Side-chain edits in a nanobody designed against a RelE/StbE family toxin

The target was a RelE/StbE family addiction module toxin: MGRTVKYKIIPTPHFVKNFSKLDEFVKKRIKIYLENIAEDPRSKGKMLKANRKGQWRYRIGDYRVIVNIQDENLVVLALEVGHRKNIYNS

The starting nanobody, numbered sequentially along its chain, was: EVQLLESGGGEVQPGGSLRLSCAASGFTFSGFYMHWYRQAPGKQREWVSTIKDSGSTNYAESVKGRFTISRDNAKNTLYLQMSSLRAEDTAVYYCARSLFGPGSIDVWGQGTLVTVKP

Computed backbone of the complex, before any changes:
Amino acid sequence: MGRTVKYKIIPTPHFVKNFSKLDEFVKKRIKIYLENIAEDPRSKGKMLKANRKGQWRYRIGDYRVIVNIQDENLVVLALEVGHRKNIYNS
Amino acid sequence: EVQLLESGGGEVQPGGSLRLSCAASGFTFSGFYMHWYRQAPGKQREWVSTIKDSGSTNYAESVKGRFTISRDNAKNTLYLQMSSLRAEDTAVYYCARSLFGPGSIDVWGQGTLVTVKP
């Protein structure tokens, strides 16, 4: 904590579409969570393995957010969001 | 399909007022943070103000007390009420959206020019 550099959190159109379908409470929890990791995107979450190698996952209650962390661009590209049962089947 | 269309720019004398509007379409307006940025000739684009989806507002120090950001979610419209205008406020003003904070803009408007006569 205390870093002066923040990553920009940039959603894909796919993320925006799926995020818009979530209930208001879940949306707020996810927004707060992602804004909190902007200074250190790897401070929480987990690197994905197997068919999603190179992507990063955050866990917010029963929901998951899949991102691509781009250190050179200082961007967290938000790729997917959904309930844990739905997001792993994609 | 996502569009942000600014209007309300023009020429004004120092000390005058203008109200800018930004008509939004193609997305659920109420769910996004909305922002105003401006770019003076030969300068970098700078943040002016943000209004969150909650209605919470924040302003650049240079405009506090003079500018008021607001939104009308029923009309999908963002506003900037500018008063006590100064020559340094001359710029192209841009409407912008983000799901997240002001560093995370994913859609920009085309801009509207505000000129404060010296």

All structures, and all judgments of whether an edit strengthened, weakened or preserved binding, came from computation rather than measurement.

The first mutant, F100M/S104I in the binder's CDR3 loop, was predicted to destabilize the complex relative to the starting design, which remained the baseline. Binder Phe100 had packed against target Ile9, Phe15, Lys31 and Leu34, while binder Ser104 hydrogen-bonded to the backbone of Ile9, in a target strand. The mutant could not be placed reliably on the target. Loss of either the aromatic ring or the hydroxyl may have been responsible.

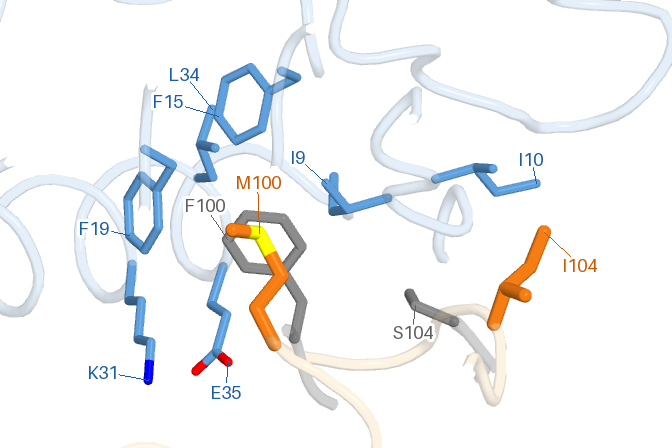
F100M/S104I is shown with old side chains in gray, new ones in orange, and target residues, including Ile9, Phe15, Lys31 and Leu34, in blue. The close-ups each come from a single predicted structure, whose polar contacts are dashed; the discussion ignores those that don't recur across predictions.

G101R/G103A, also in CDR3, was computed to be favorable and became the baseline. Binder Gly101 had only grazed Glu35 on a target helix, whereas Arg101 lay against it and formed a salt bridge, despite the nearby positive charge of target Lys6. Binder position 103 hardly met target Lys8 before or after. The new charge pair was a plausible source of the gain, although replacing either glycine could also have steadied the loop.

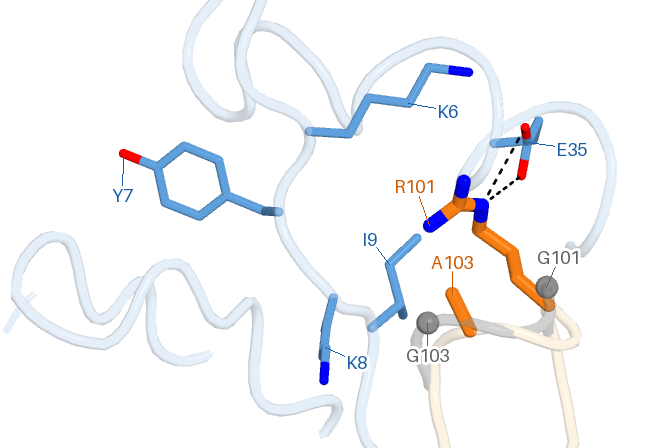
G101R/G103A is shown with target Lys6, Lys8 and Glu35.

The R101P/P102R mutant was expected to be a weaker binder than this new baseline. Binder Pro101 still rested on target Glu35 but could not form the salt bridge. At binder position 102, where proline had made no lasting contact, arginine merely brushed target Lys8 and Ile9. Moving the charge along the loop thus did not restore its pairing, and moving the proline may also have altered the turn.

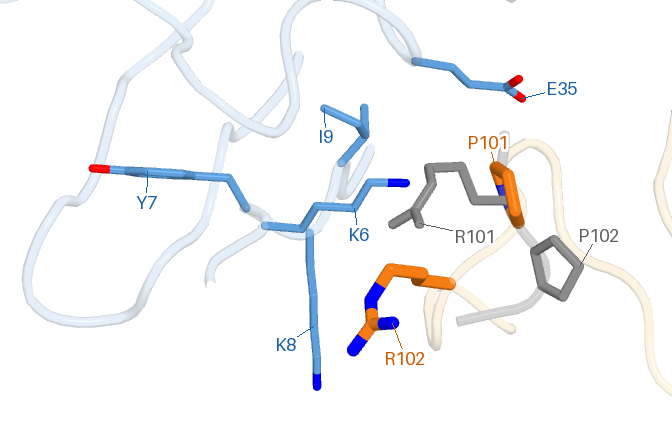
R101P/P102R appears beside target Lys8, Ile9 and Glu35.

A large destabilization of the complex was predicted for F100M/S104F. The edits removed the binder ring that had lain among target Ile9, Phe15, Lys31 and Leu34, and put a bulky ring where serine had bonded to the target strand. No dependable arrangement of the two proteins emerged, so crowding beside the strand was only a possible explanation.

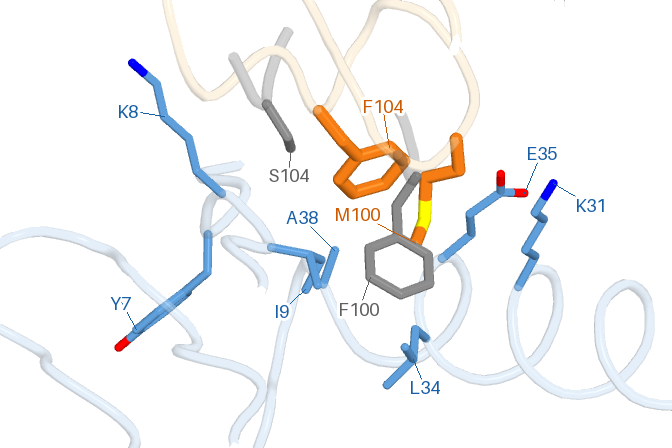
F100M/S104F is drawn with target Lys8, Ile9, Lys31 and Leu34.

L99F, in CDR3, was computed to be strongly unfavorable. Binder Leu99 had occupied a nonpolar patch formed by target Pro11, on the strand, and Phe15 and Phe19, on a helix. With phenylalanine there, the binding geometry became uncertain. Both side chains are hydrophobic, which suggested that the larger, flatter ring did not fit the available space.

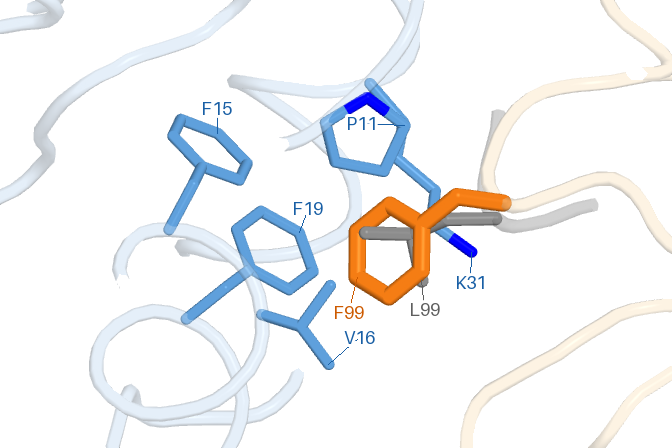
L99F is shown among target Pro11, Phe15, Val16 and Phe19.

The CDR3 edit A103D was predicted to stabilize the complex and was carried forward alongside Arg101. Like the alanine before it, binder Asp103 made only glancing contact with target Lys8. Elsewhere, binder Arg101 gained packing against target Ile9, and binder Leu99 lost it against target Phe15. These shifts did not clearly explain the result, though longer-range attraction between aspartate and lysine may have helped.

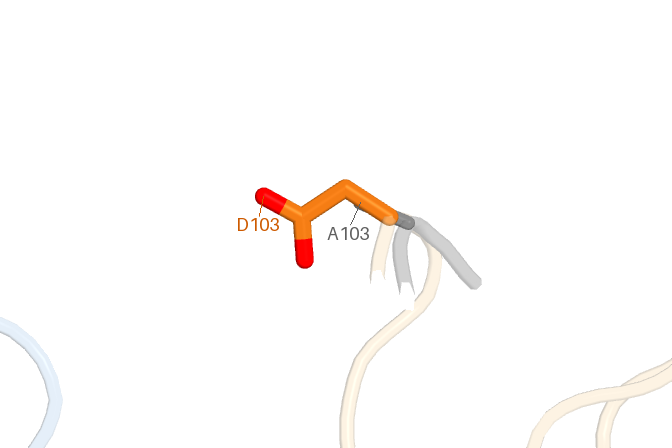
A103D is shown with no target residue near enough to be drawn.

With R101Y, the nanobody was expected to be a weaker binder. In the current baseline, binder Arg101 lay against target Ile9 and Ala38, close to Lys6. Tyrosine packed against these residues and Glu35, and hydrogen-bonded to the backbone of target Tyr7. Binder Leu99 also regained target Phe15, while binder Phe100 exchanged target Phe19 for Pro11. The richer contacts did not account for the outcome, and the lost positive charge may have mattered more.

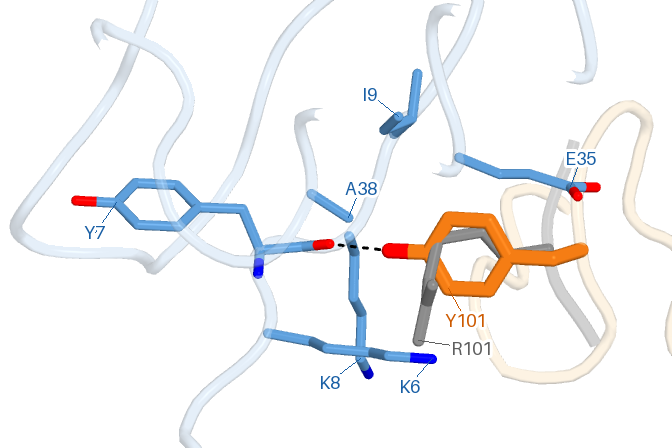
R101Y is drawn with target Lys6, Tyr7, Ile9, Glu35 and Ala38.

F100L/S104G was computed to be unfavorable. Binder Leu100 kept the packing against target Ile9, Phe19, Lys31 and Leu34 but not Phe15, which binder Leu99 picked up. Binder Gly104 only skimmed target Ile9 and Ile10, giving up the serine's packing and its hydrogen bond to the Ile9 backbone. Either a smaller hydrophobic anchor or a looser hold on the strand could have explained this mutant.

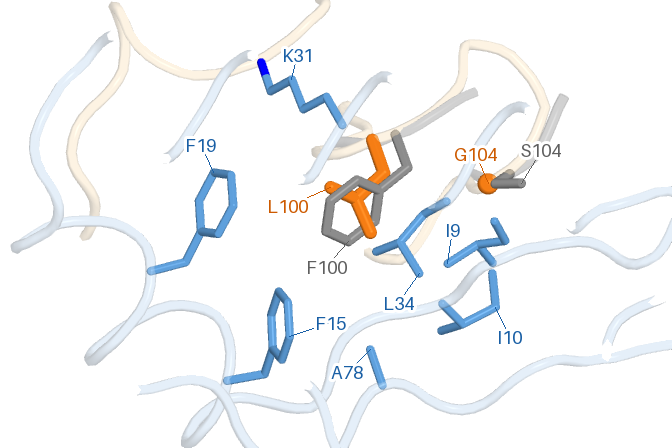
F100L/S104G appears with target Ile9, Ile10, Phe15, Phe19, Lys31 and Leu34.

The pair F100I/S104I was predicted to destabilize the complex severely, and it yielded no trustworthy model of the interface. Isoleucine branches close to the backbone, so it may have fitted poorly in the space that binder Phe100 filled between target strand and helices. It also lacks the hydroxyl with which binder Ser104 held target Ile9. The two effects could not be separated.

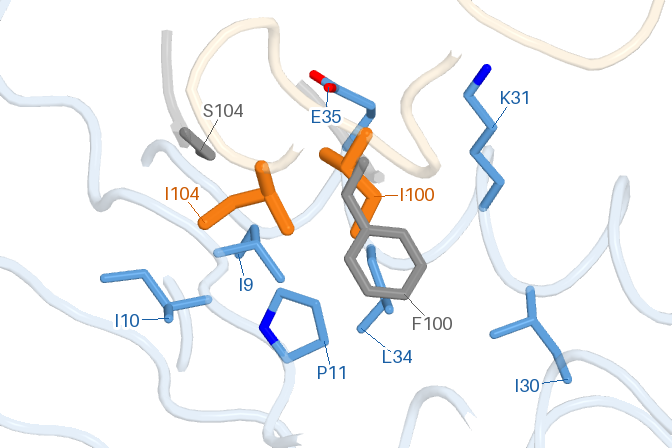
F100I/S104I is shown near target Ile9, Ile10, Lys31 and Leu34.

D106L, toward the end of CDR3, was expected to give a much weaker binder. Binder Asp106 had rested on target Pro11, whereas leucine lay against Ile10. The rest of the loop adjusted: Leu99 gained target Phe15 and Lys31, Phe100 traded target Phe19 for Pro11, and Arg101 lost target Ile9. The carboxylate may have supported the loop's shape or suited a partly exposed site.

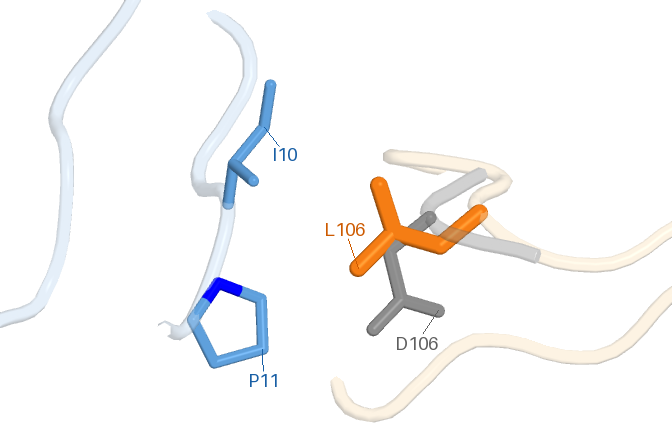
D106L is drawn beside target Ile10 and Pro11.

At the same position, D106I was computed to be highly unfavorable. Isoleucine scarcely reached target Ile10 and Pro11. Binder Phe100 again moved from target Phe19 to Pro11, binder Leu99 gained target Lys31, and binder Arg101 exchanged its packing on target Ile9 for a hydrogen bond to the Tyr7 backbone. Similar results with two differently shaped hydrophobic residues pointed to the loss of aspartate as the shared cause.

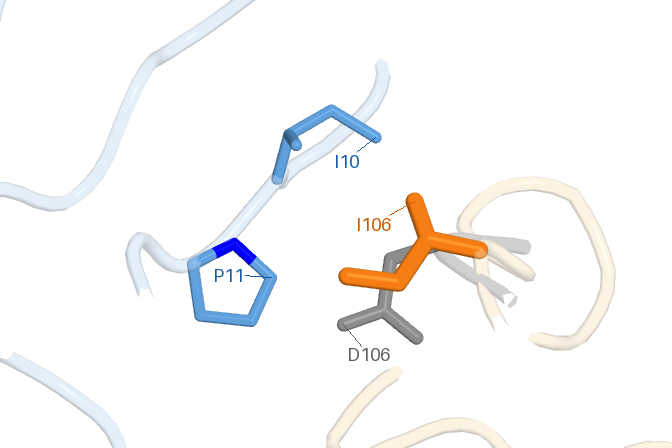
D106I is shown with target Ile10 and Pro11.

In CDR1, Y33R was predicted to destabilize the complex. Binder Tyr33 had hydrogen-bonded to target Glu35 in the starting design, although in this baseline it only grazed target Lys31. Arginine found no steady partner, and binder Phe100 lost target Phe19. The contacts explained little, but a positive charge may have been poorly suited to the neighborhood of Lys31.

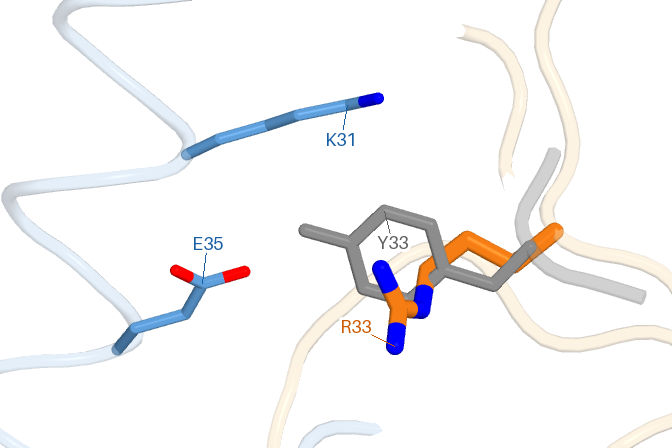
Y33R appears with target Lys31 and Glu35.

A far weaker binder was expected from S98G, in CDR3. Binder Ser98 had no persistent contact with the target, and the mutant had no well-defined placement, so direct interactions offered no explanation. Glycine allows more backbone freedom, and it may have loosened the segment that presented binder Leu99 and Phe100.

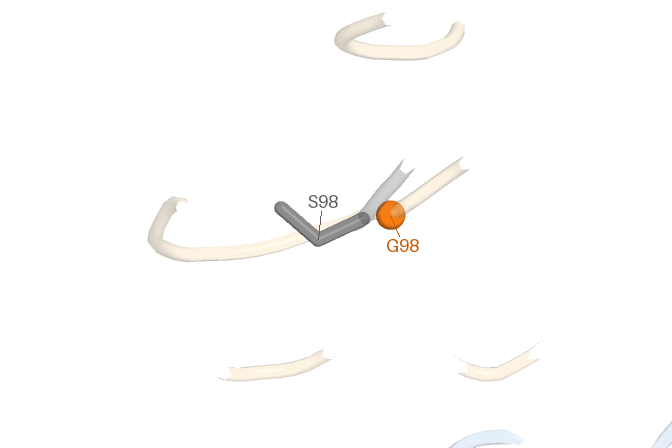
S98G is shown without target residues, none being close enough to draw.

P102R, this time with Arg101 retained, was computed to be unfavorable. Neither proline nor arginine at binder position 102 engaged the target steadily. Nearby, binder Leu99 gained target Phe15 and Lys31, while binder Phe100 and Arg101 lost target Phe19 and Ile9, respectively. The effect therefore seemed indirect, perhaps because proline had restrained the turn of CDR3.

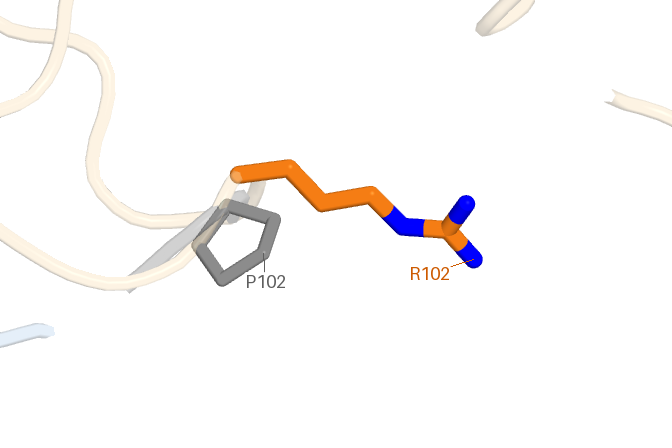
P102R is drawn with no target residue in range.

The CDR1 edit G31D was predicted to stabilize the complex greatly, and it joined the baseline. Binder Gly31 had offered only a backbone hydrogen bond to target Lys31. Aspartate kept that bond, packed against Lys27 on the same target helix and formed a salt bridge with it. This pairing apparently outweighed repulsion from nearby target Glu24. In CDR3, Leu99 gained target Phe15 and Lys31, and Phe100 lost target Phe19.

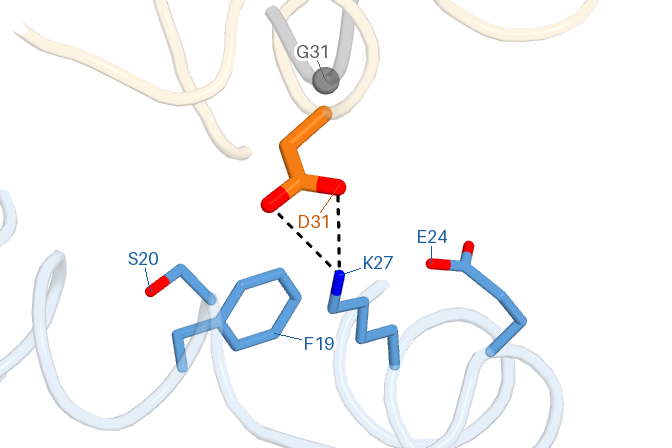
G31D is shown with target Phe19, Ser20, Glu24 and Lys27.

Against that baseline, D53Y/L99Y was computed to be very unfavorable. Binder Asp53, in CDR2, had formed a salt bridge with target Lys31, while binder Leu99 packed against target Pro11, Phe15, Phe19 and Lys31. The mutant's position on the target was unresolved. An oversized ring at position 99 would agree with the L99F result, but removal of the charge could also have contributed.

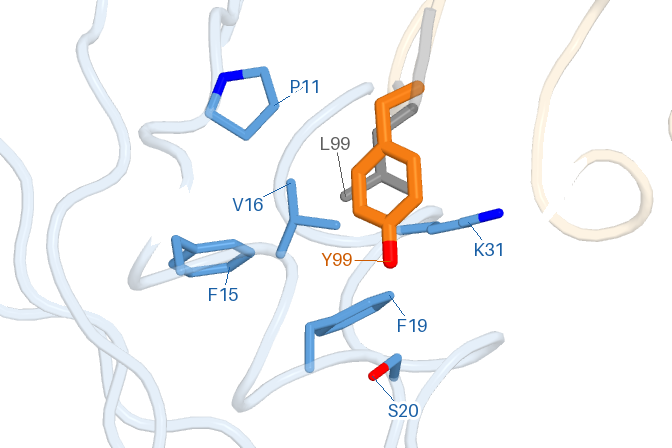
The L99Y edit is drawn among target Pro11, Phe15, Phe19 and Lys31.

The D31Y mutant was expected to be a much weaker binder. Binder Tyr31 packed against target Ser20 and Lys27 and hydrogen-bonded to both, reaching Ser20 through its backbone, but the salt bridge was gone. Binder Tyr33 replaced Leu99 in packing against target Lys31, and binder Phe100 gained target Pro11. Since aspartate outranked both glycine and tyrosine, negative charge appeared to matter more here than contact area.

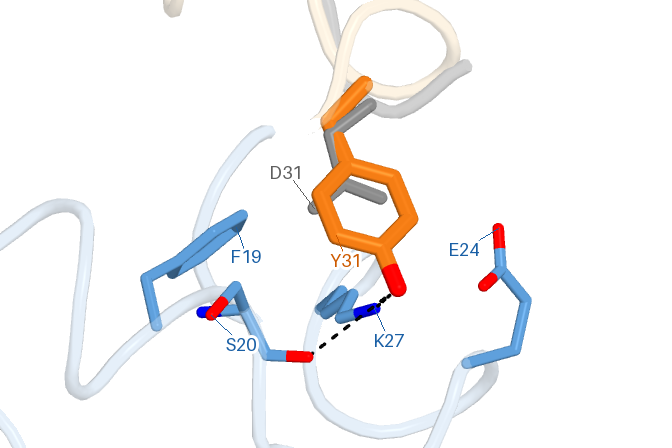
D31Y appears beside target Ser20, Glu24 and Lys27.

F32I/D53Y, spanning CDR1 and CDR2, was predicted to destabilize the complex sharply. Binder Phe32 had rested on target Val16, and binder Asp53 had paired with target Lys31. The model was too uncertain for new contacts to be read. Both mutants containing D53Y fared badly, consistent with a useful salt bridge, but neither tested that edit alone.

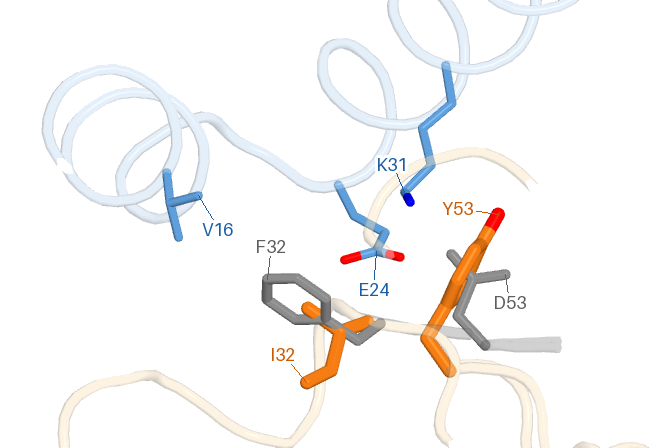
F32I/D53Y is shown with target Val16, Glu24 and Lys31.

F100L alone was computed to be roughly neutral, and the baseline kept phenylalanine. Binder Leu100 maintained the packing against target Ile9, Phe15 and Leu34. Both it and binder Leu99 lost packing against target Lys31, and binder Tyr33 lost its hydrogen bond to target Glu35, at little apparent cost. This tolerance suggested that S104G had been the costly part of F100L/S104G, although the baselines differed.

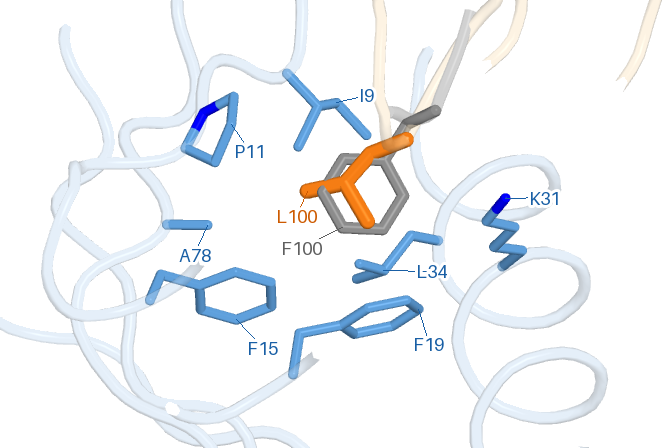
F100L is drawn among target Ile9, Phe15, Lys31 and Leu34.

The best design overall carried G31D/G101R/G103D relative to the start, had a confidently modelled interface and was expected to be a far stronger binder. Its sequence was: EVQLLESGGGEVQPGGSLRLSCAASGFTFSDFYMHWYRQAPGKQREWVSTIKDSGSTNYAESVKGRFTISRDNAKNTLYLQMSSLRAEDTAVYYCARSLFRPDSIDVWGQGTLVTVKP

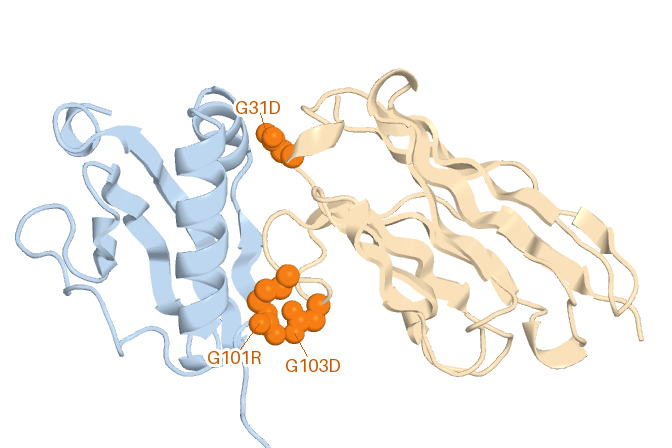
The whole final complex is shown with the target in pale blue, the binder in pale orange and the side chains that differ from the start as orange spheres.

Taken together, the predictions favored a hydrophobic center with polar and charged residues around it. Binder Leu99 covered target Pro11, Phe15, Phe19 and Lys31, and binder Phe100 lay against target Ile9, Phe15, Lys31 and Leu34. Position 99 favored leucine over an aromatic ring, whereas position 100 accepted phenylalanine or leucine. Along the target strand, the preferred binder residues were a small hydrogen-bonding serine at 104, facing the Ile9 backbone, and aspartate at 106, against Pro11.

Around that center, the predictions favored acidic binder residues opposite the target's helical lysines, with Asp31 paired to Lys27 and, on less direct evidence, Asp53 to Lys31. Binder Phe32 rested on target Val16, and binder Tyr33 bonded to target Glu35. Arginine was preferred at binder position 101, where it finally lay against target Lys6, Ile9 and Ala38, and aspartate at 103. The computed results argued against rings at 99, hydrophobic replacements at 106, tyrosine at 31 or 101, arginine at 33 and, from paired edits only, bulky residues at 104. They also favored keeping binder Ser98 and Pro102, which made no steady target contact but may have held CDR3 in shape.